The target was a HEAT repeat domain-containing protein from Streptomyces.

Target sequence: MTALDLVRIEAGLHDWAAIECGCSWGPNRYSAEHIPLELIRLLEGDPEELGTGWVENHARIQSNLMDPAVATASLALAALAGRPPVGVRQDLLYILGVLSAGEQEDIAGACLDVARQGVWLYYEELAAFETVGASAEAYELLAGMDEQAERLAAYHRVYRDRLPHDLR

Starting minibinder sequence: GEEEERERKLEEAIPNAKIVVAEYKERKREKGRPSRSDIRAFKFKIRAILGKLEYEEDKEIIRNLVEQLLRED

This is the structural model for those sequences.
């Protein structure tokens, strides 16, 4: 699958062994290497069961962004660019969104900069509207990008009735 | 579809929605106001619960429950 190919390449572009994972505790120090490995394992197995667990407690803990966050955002974008099934895209869009909205402003900003590289993927979600969930997550991500305000407003006027009530 | 399965799905959604709202309120209480990430996580989890329901009437039951629970502060 294209998503898996892109993820493998993207994973090789980051020095995960040099990044401490958020799941470290007390004297137990873990590298972030398991993040790309778990994503690859999930995509090789049953991609529709991806979920968000490969990120939670590793790249973010609740609203706090951990050291792997920016590299993880790059992985999520690479997977999304591979056009995986819509349920997987919904999870990836959510992941990009929460990594871009975390408490650590400098890390959140860097994650948002990663997400900006994929804006046309998000607009495509709005136009295609395969599910309410994926379209809602794509909308939320664009809404967090100040420079997208004018274009997003144009898309909102066309597609507002498709969106959840809170986004109309 | 099957009436028993429909009822079971709705009966499962109710406590899950209560848990999601309670978690969100706890975050809001701890911080004085929710972060953008807290709001995103809350919306995502509610949408996931709604997505498991097949019937619009059942989704509306959950939406009304969530709205009521949010107002109880």
């Amino acid at each position: 699958m294209t998503a898996l190919d892109l993820v493998r390449i993207e994973a090789g572009l980051h020095d995960w062994a040099a990044i401490e994972c958020g799941c470290s505790w007390g004297p137990n120090r873990y590298s972030a290497e398991h993040i790309p490995l778990e994503l690859i394992r999930l995509l090789e197995g049953d991609p529709e069961e991806l979920g968000t667990g490969w990120v939670e407690n590793h790249a973010r803990i609740q609203s706090n962004l951990m050291d792997p966050a920016v590299a993880t955002a790059s992985l999520a974008l690479a997977a999304l660019a591979g056009r995986p099934p819509v349920g997987v895209r919904q999870d990836l869009l959510y992941i990009l969104g929460v990594l871009s909205a975390g408490e650590q402003e400098d890390i959140a900003g860097a994650c948002l900069d990663v997400a900006r590289q994929g804006v046309w993927l998000y607009y495509e979600e709005l136009a295609a509207f395969e599910t309410v969930g994926a379209s809602a997550e794509a909308y939320e991500l664009l809404a967090g990008m100040d420079e997208q305000a004018e274009r997003l407003a144009a898309y909102h006027r066309v597609y507002r009735d498709r969106l959840p009530h809170d986004l109309r | 579809g099957e009436e028993e399965e429909r009822e079971r799905k709705l009966e499962e959604a109710i406590p899950n929605a209560k848990i999601v709202v309670a978690e969100y309120k706890e975050r809001k209480r701890e911080k004085g106001r929710p972060s953008r990430s807290d709001i995103r996580a809350f919306k995502f989890k509610i949408r996931a619960i709604l997505g498991k329901l097949e019937y619009e009437e059942d989704k509306e039951i959950i939406r009304n429950l969530v709205e009521q629970l949010l107002r109880e502060d």

Binding was never measured; all structures and outcomes are computed predictions.

The first mutant carried S37D, at a helix 2 serine that hydrogen-bonded to target R60 and touched S63 and A101. The predicted outcome for target engagement was a large loss. The mutant could not be placed reliably, possibly because aspartate was too large or too highly charged for this site.

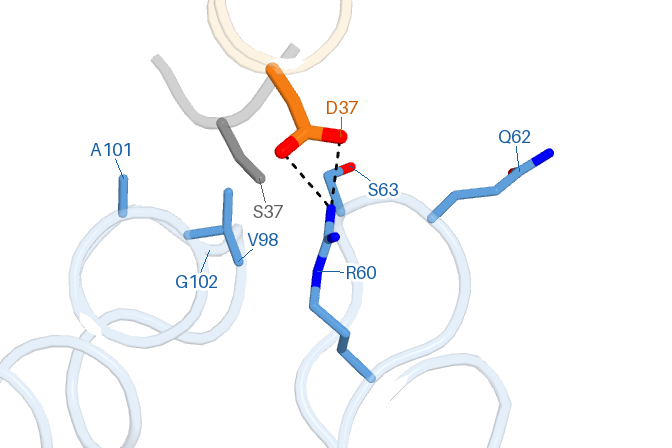
S37D near target R60, S63 and A101, with the old side chain gray, the new one orange and target residues blue. Only one of the repeated predictions is pictured each time, with dashes for its possible hydrogen bonds; only those that persist from model to model count as bonds in the text.

K43R replaced a helix 2 lysine that formed salt bridges with target E140 and D166. With it, the modelled complex seemed more loosely bound. Its geometry was uncertain, but since the charge was conserved, side-chain shape probably mattered.

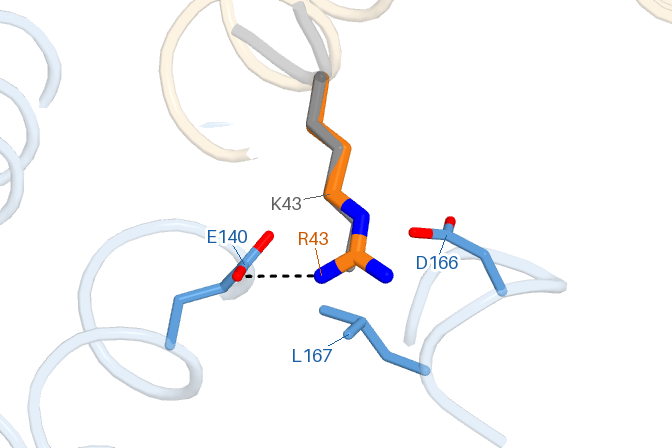
K43R near target E140 and D166.

R27Q and F44L changed a helix 1 arginine resting against target Q62 and a helix 2 phenylalanine against target Y94 and E137. The result for predicted binding was a large loss relative to the running best. No dependable arrangement emerged, and the two effects could not be separated.

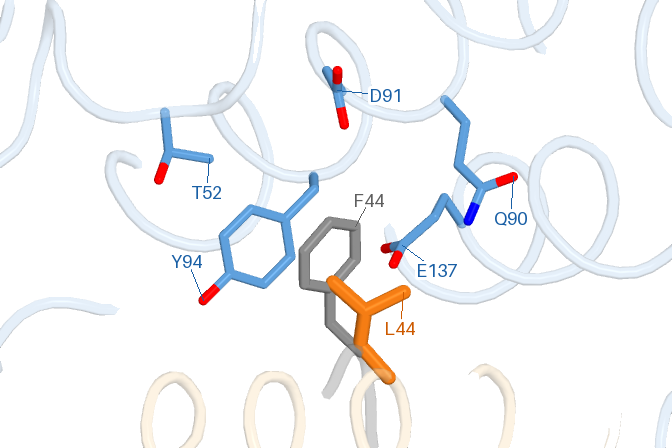
F44L near target Y94 and E137.

K31Y replaced a helix 1 lysine that hydrogen-bonded to target S63 and paired with E103. Its computed effect was to weaken binding. The tyrosine's contacts were unresolved; losing a positive charge near E103 may have contributed.

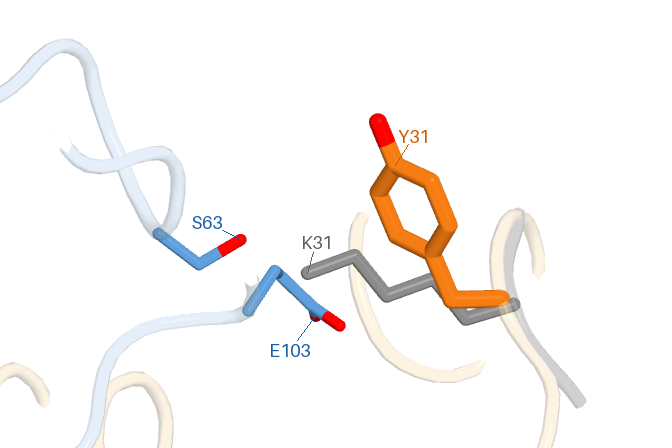
K31Y, overlaid on the earlier design's pose, near target S63 and E103.

S37F and D38E changed the serine beside target R60, S63 and A101 and a neighboring aspartate that grazed S63. They left the binder's predicted hold far looser. The mutant had no reliable placement. Crowding by phenylalanine was plausible, although D38E could have contributed.

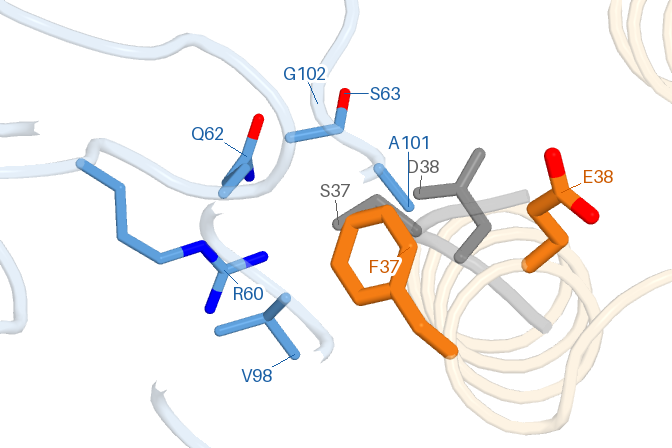
S37F and D38E near target R60, S63 and A101.

R27Y and F44W altered the residues contacting target Q62 and target Y94 and E137, respectively. This mutant was predicted to be a weaker binder than the running best, which remained the starting design. Its contacts were too uncertain to explain the loss.

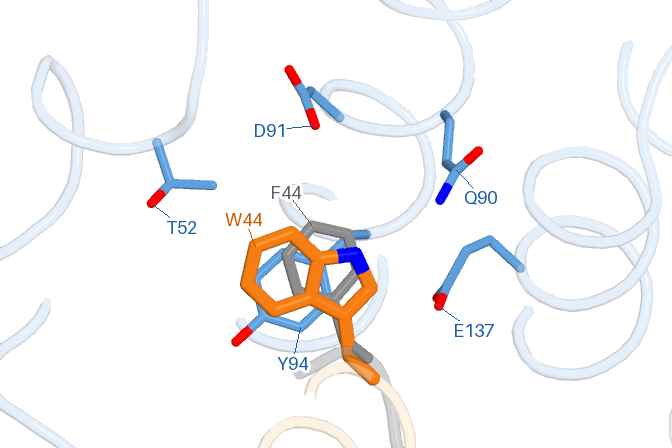
F44W near target Y94 and E137.

A41E replaced a helix 2 alanine lying against target Y94. The predicted outcome for engagement was a large improvement, and the mutant became the running best. E41 kept the Y94 contact and formed a salt bridge with target R60, while binder S37 lost its hydrogen bond to R60 and touched target V98. Glutamate probably supplied the reach and charge to give R60 a better partner.

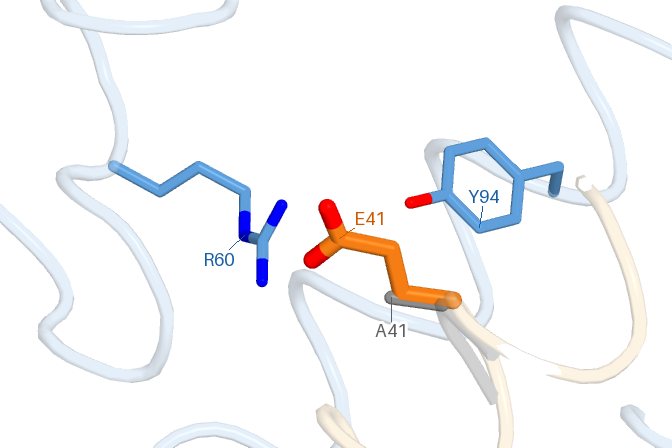
A41E near target R60 and Y94.

On this background, R27V shortened the helix 1 residue touching target Q62. The modelled complex seemed more loosely bound. Valine made no persistent target contact, suggesting that it was too short to span the gap.

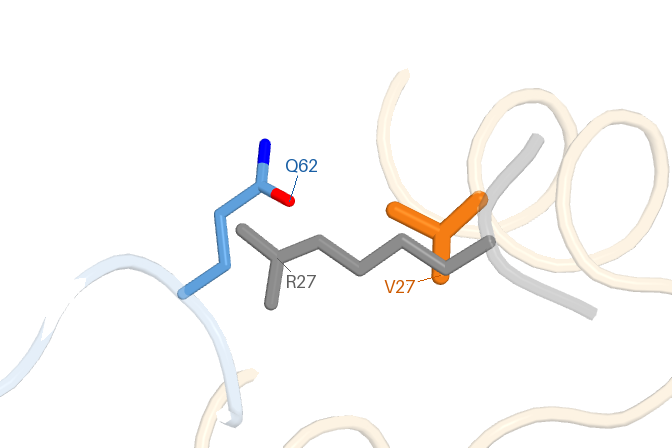
R27V near target Q62.

S37R and E41Y replaced the serine against target V98 and A101 and the glutamate engaging target R60 and Y94. Predicted binding showed a large loss relative to the running best. No trustworthy pose was obtained. Removing R60's acidic partner and adding a bulky positive residue nearby could each have been costly.

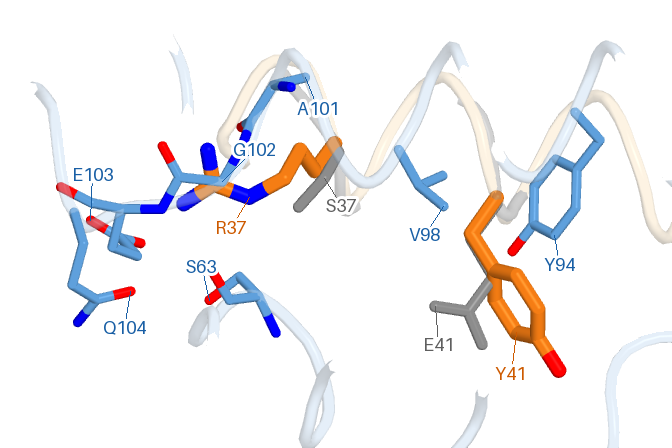
S37R and E41Y, overlaid on the earlier design's pose, near target Y94, V98 and A101.

R40Y and F44W changed two helix 2 residues: R40 paired with target E137 and touched G97 and E140, while F44 met target Y94 and E137. Their computed effect was to weaken binding greatly. The interface was poorly defined; the larger rings may have fitted badly, but neither could be singled out.

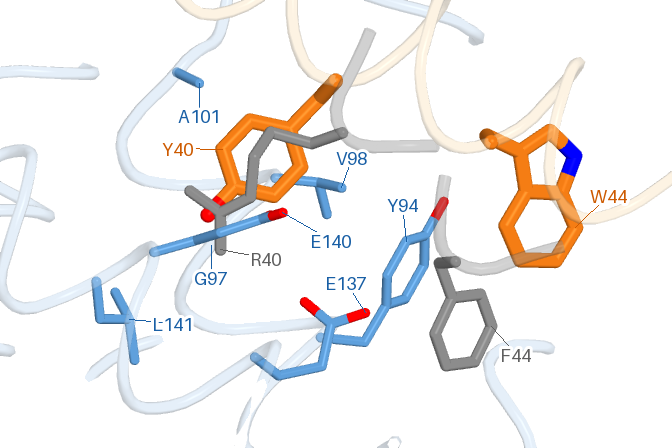
R40Y and F44W near target Y94, G97, E137 and E140.

F44L alone removed the ring lying against target Y94 and E137. It left the predicted hold far looser than that of the running best. The binder could not be positioned with confidence. Leucine is also hydrophobic, so the site probably depended on a flat aromatic surface.

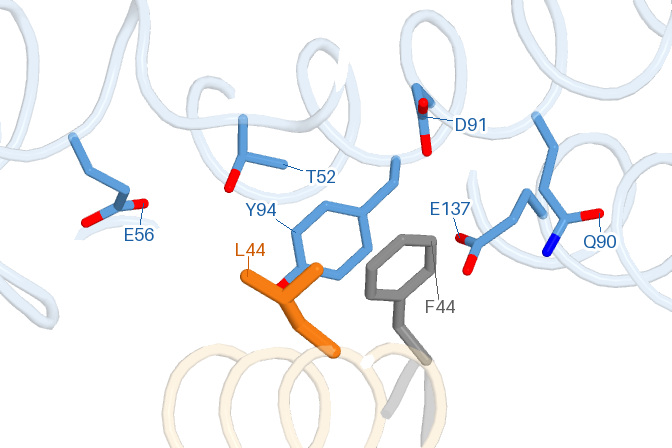
F44L near target D91, Y94 and E137.

D38G and E41Q removed two binder charges, one brushing target S63 and the other paired with target R60 beside Y94. The mutant was a weaker predicted binder than the running best. G38 made no lasting contact, and Q41 retained Y94 but lost the salt bridge. Binder R33 gained a salt bridge with target E103, and binder S37 regained its hydrogen bond to R60. These apparently failed to replace the charge at position 41, though glycine may also have destabilized the helix.

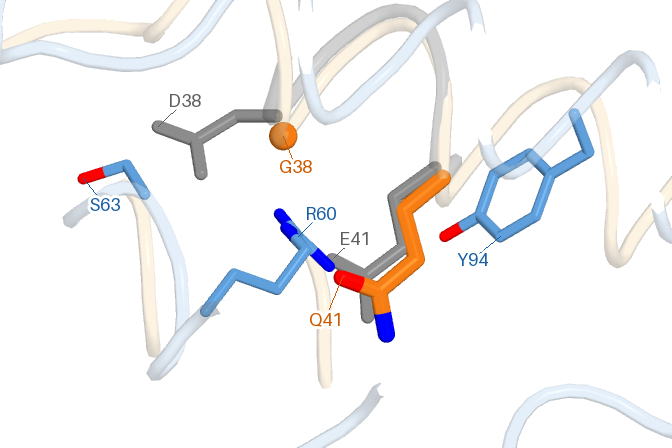
E41Q and D38G near target R60, S63 and Y94.

K31R replaced the lysine hydrogen-bonded to target S63. The predicted outcome was essentially no change, and the substitution was not retained. Arginine preserved the hydrogen bond, and binder S37 gained contact with S63. Either long, basic side chain appeared adequate here.

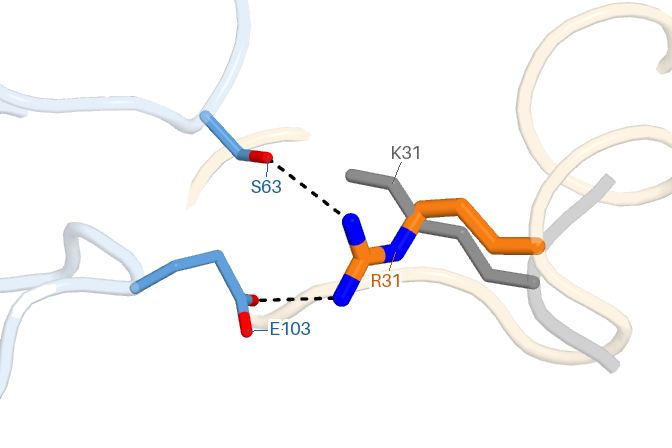
K31R near target S63 and E103.

R40K and F44Y changed the arginine contacting target G97, E137 and E140 and the phenylalanine against target Y94 and E137. With both, the modelled complex seemed more tightly bound, and this became the running best. K40 touched target G97 and A101 but lacked the E137 salt bridge. Y44 kept the ring's contacts, reached target T52 and hydrogen-bonded to D91, while binder S37 shifted from target V98 to S63. The added hydroxyl offered a plausible explanation, although neither substitution was tested alone.

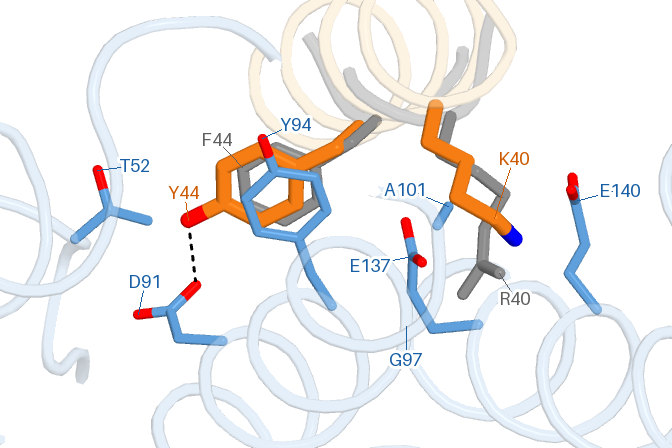
F44Y and R40K near target T52, D91, Y94, G97 and E137.

A48K lengthened a helix 2 alanine in marginal contact with target Q90. The result for predicted binding was a gain over the running best, and the substitution was carried forward. K48 lay against Q90 and formed salt bridges with target E49 and D91, probably exploiting an acidic patch beyond alanine's reach.

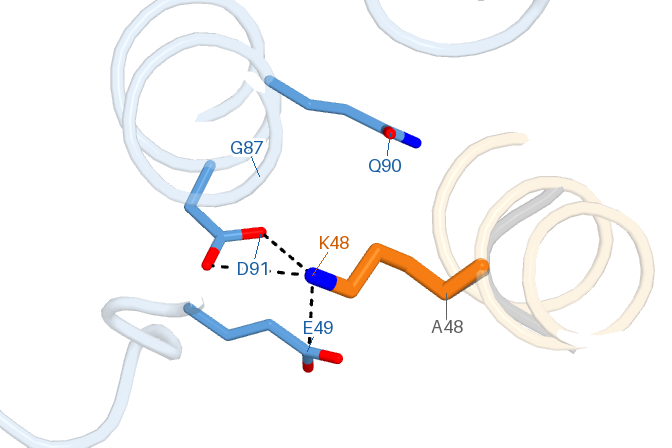
A48K near target E49, Q90 and D91.

S37A removed the hydroxyl from the serine touching target S63. It left computed binding about as it was, and serine was retained. A37 contacted target S63 and A101, while binder R27 came close to the like-charged target R60. Small size seemed more important at position 37 than hydrogen bonding.

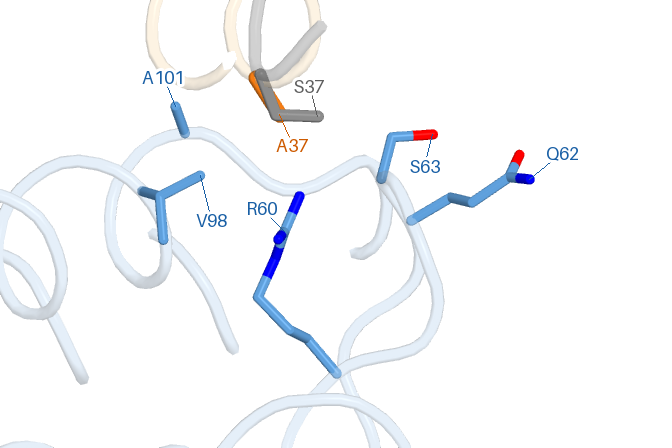
S37A near target R60, S63 and A101.

K48R and K52H replaced two helix 2 lysines, the first engaging target E49, Q90 and D91 and the second only skimming E49. They left the predicted hold roughly unchanged and were not kept. R48 preserved the lysine's contacts and hydrogen-bonded to the backbone of target G87, while H52 hydrogen-bonded to E49. The extra bonds brought no evident benefit, perhaps because the charge at position 48 already supplied the main attraction.

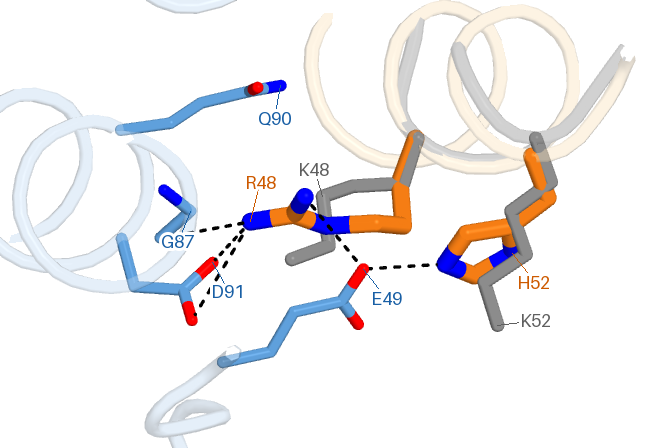
K48R and K52H near target E49, G87, Q90 and D91.

The best design overall combined R40K, A41E, F44Y and A48K. Its interface was modelled with confidence, and it was predicted to bind far better than the starting design.

Final sequence: GEEEERERKLEEAIPNAKIVVAEYKERKREKGRPSRSDIKEFKYKIRKILGKLEYEEDKEIIRNLVEQLLRED

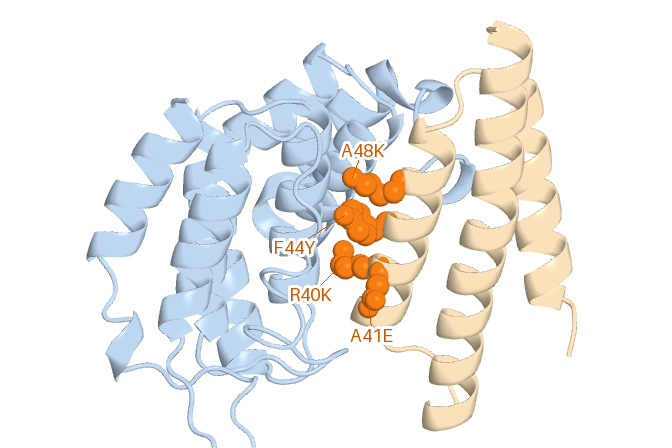
The final complex, with the target pale blue, the binder pale orange and side chains differing from the start as orange spheres.

The predictions favored a binder whose helix 2 presented basic residues to a largely acidic target surface: K40 toward E140, K43 toward E140 and D166, R47 (never varied) toward E137, E140 and D166, and lysine or arginine at 48 toward E49 and D91. Target R60 called for the opposite charge, supplied by glutamate at binder position 41. Position 44 favored an aromatic ring against target Y94, with tyrosine also reaching D91, and position 37 favored serine or alanine. On helix 1, arginine at 27 and a basic residue at 31 were preferred.

The predictions argued against aspartate at 37, leucine at 44, valine at 27, tyrosine at 31 and even arginine at 43. Bulky residues at 37, tyrosine at 40, glutamine or tyrosine at 41 and tryptophan at 44 were also disfavored, with less certainty because each was tested only alongside another substitution.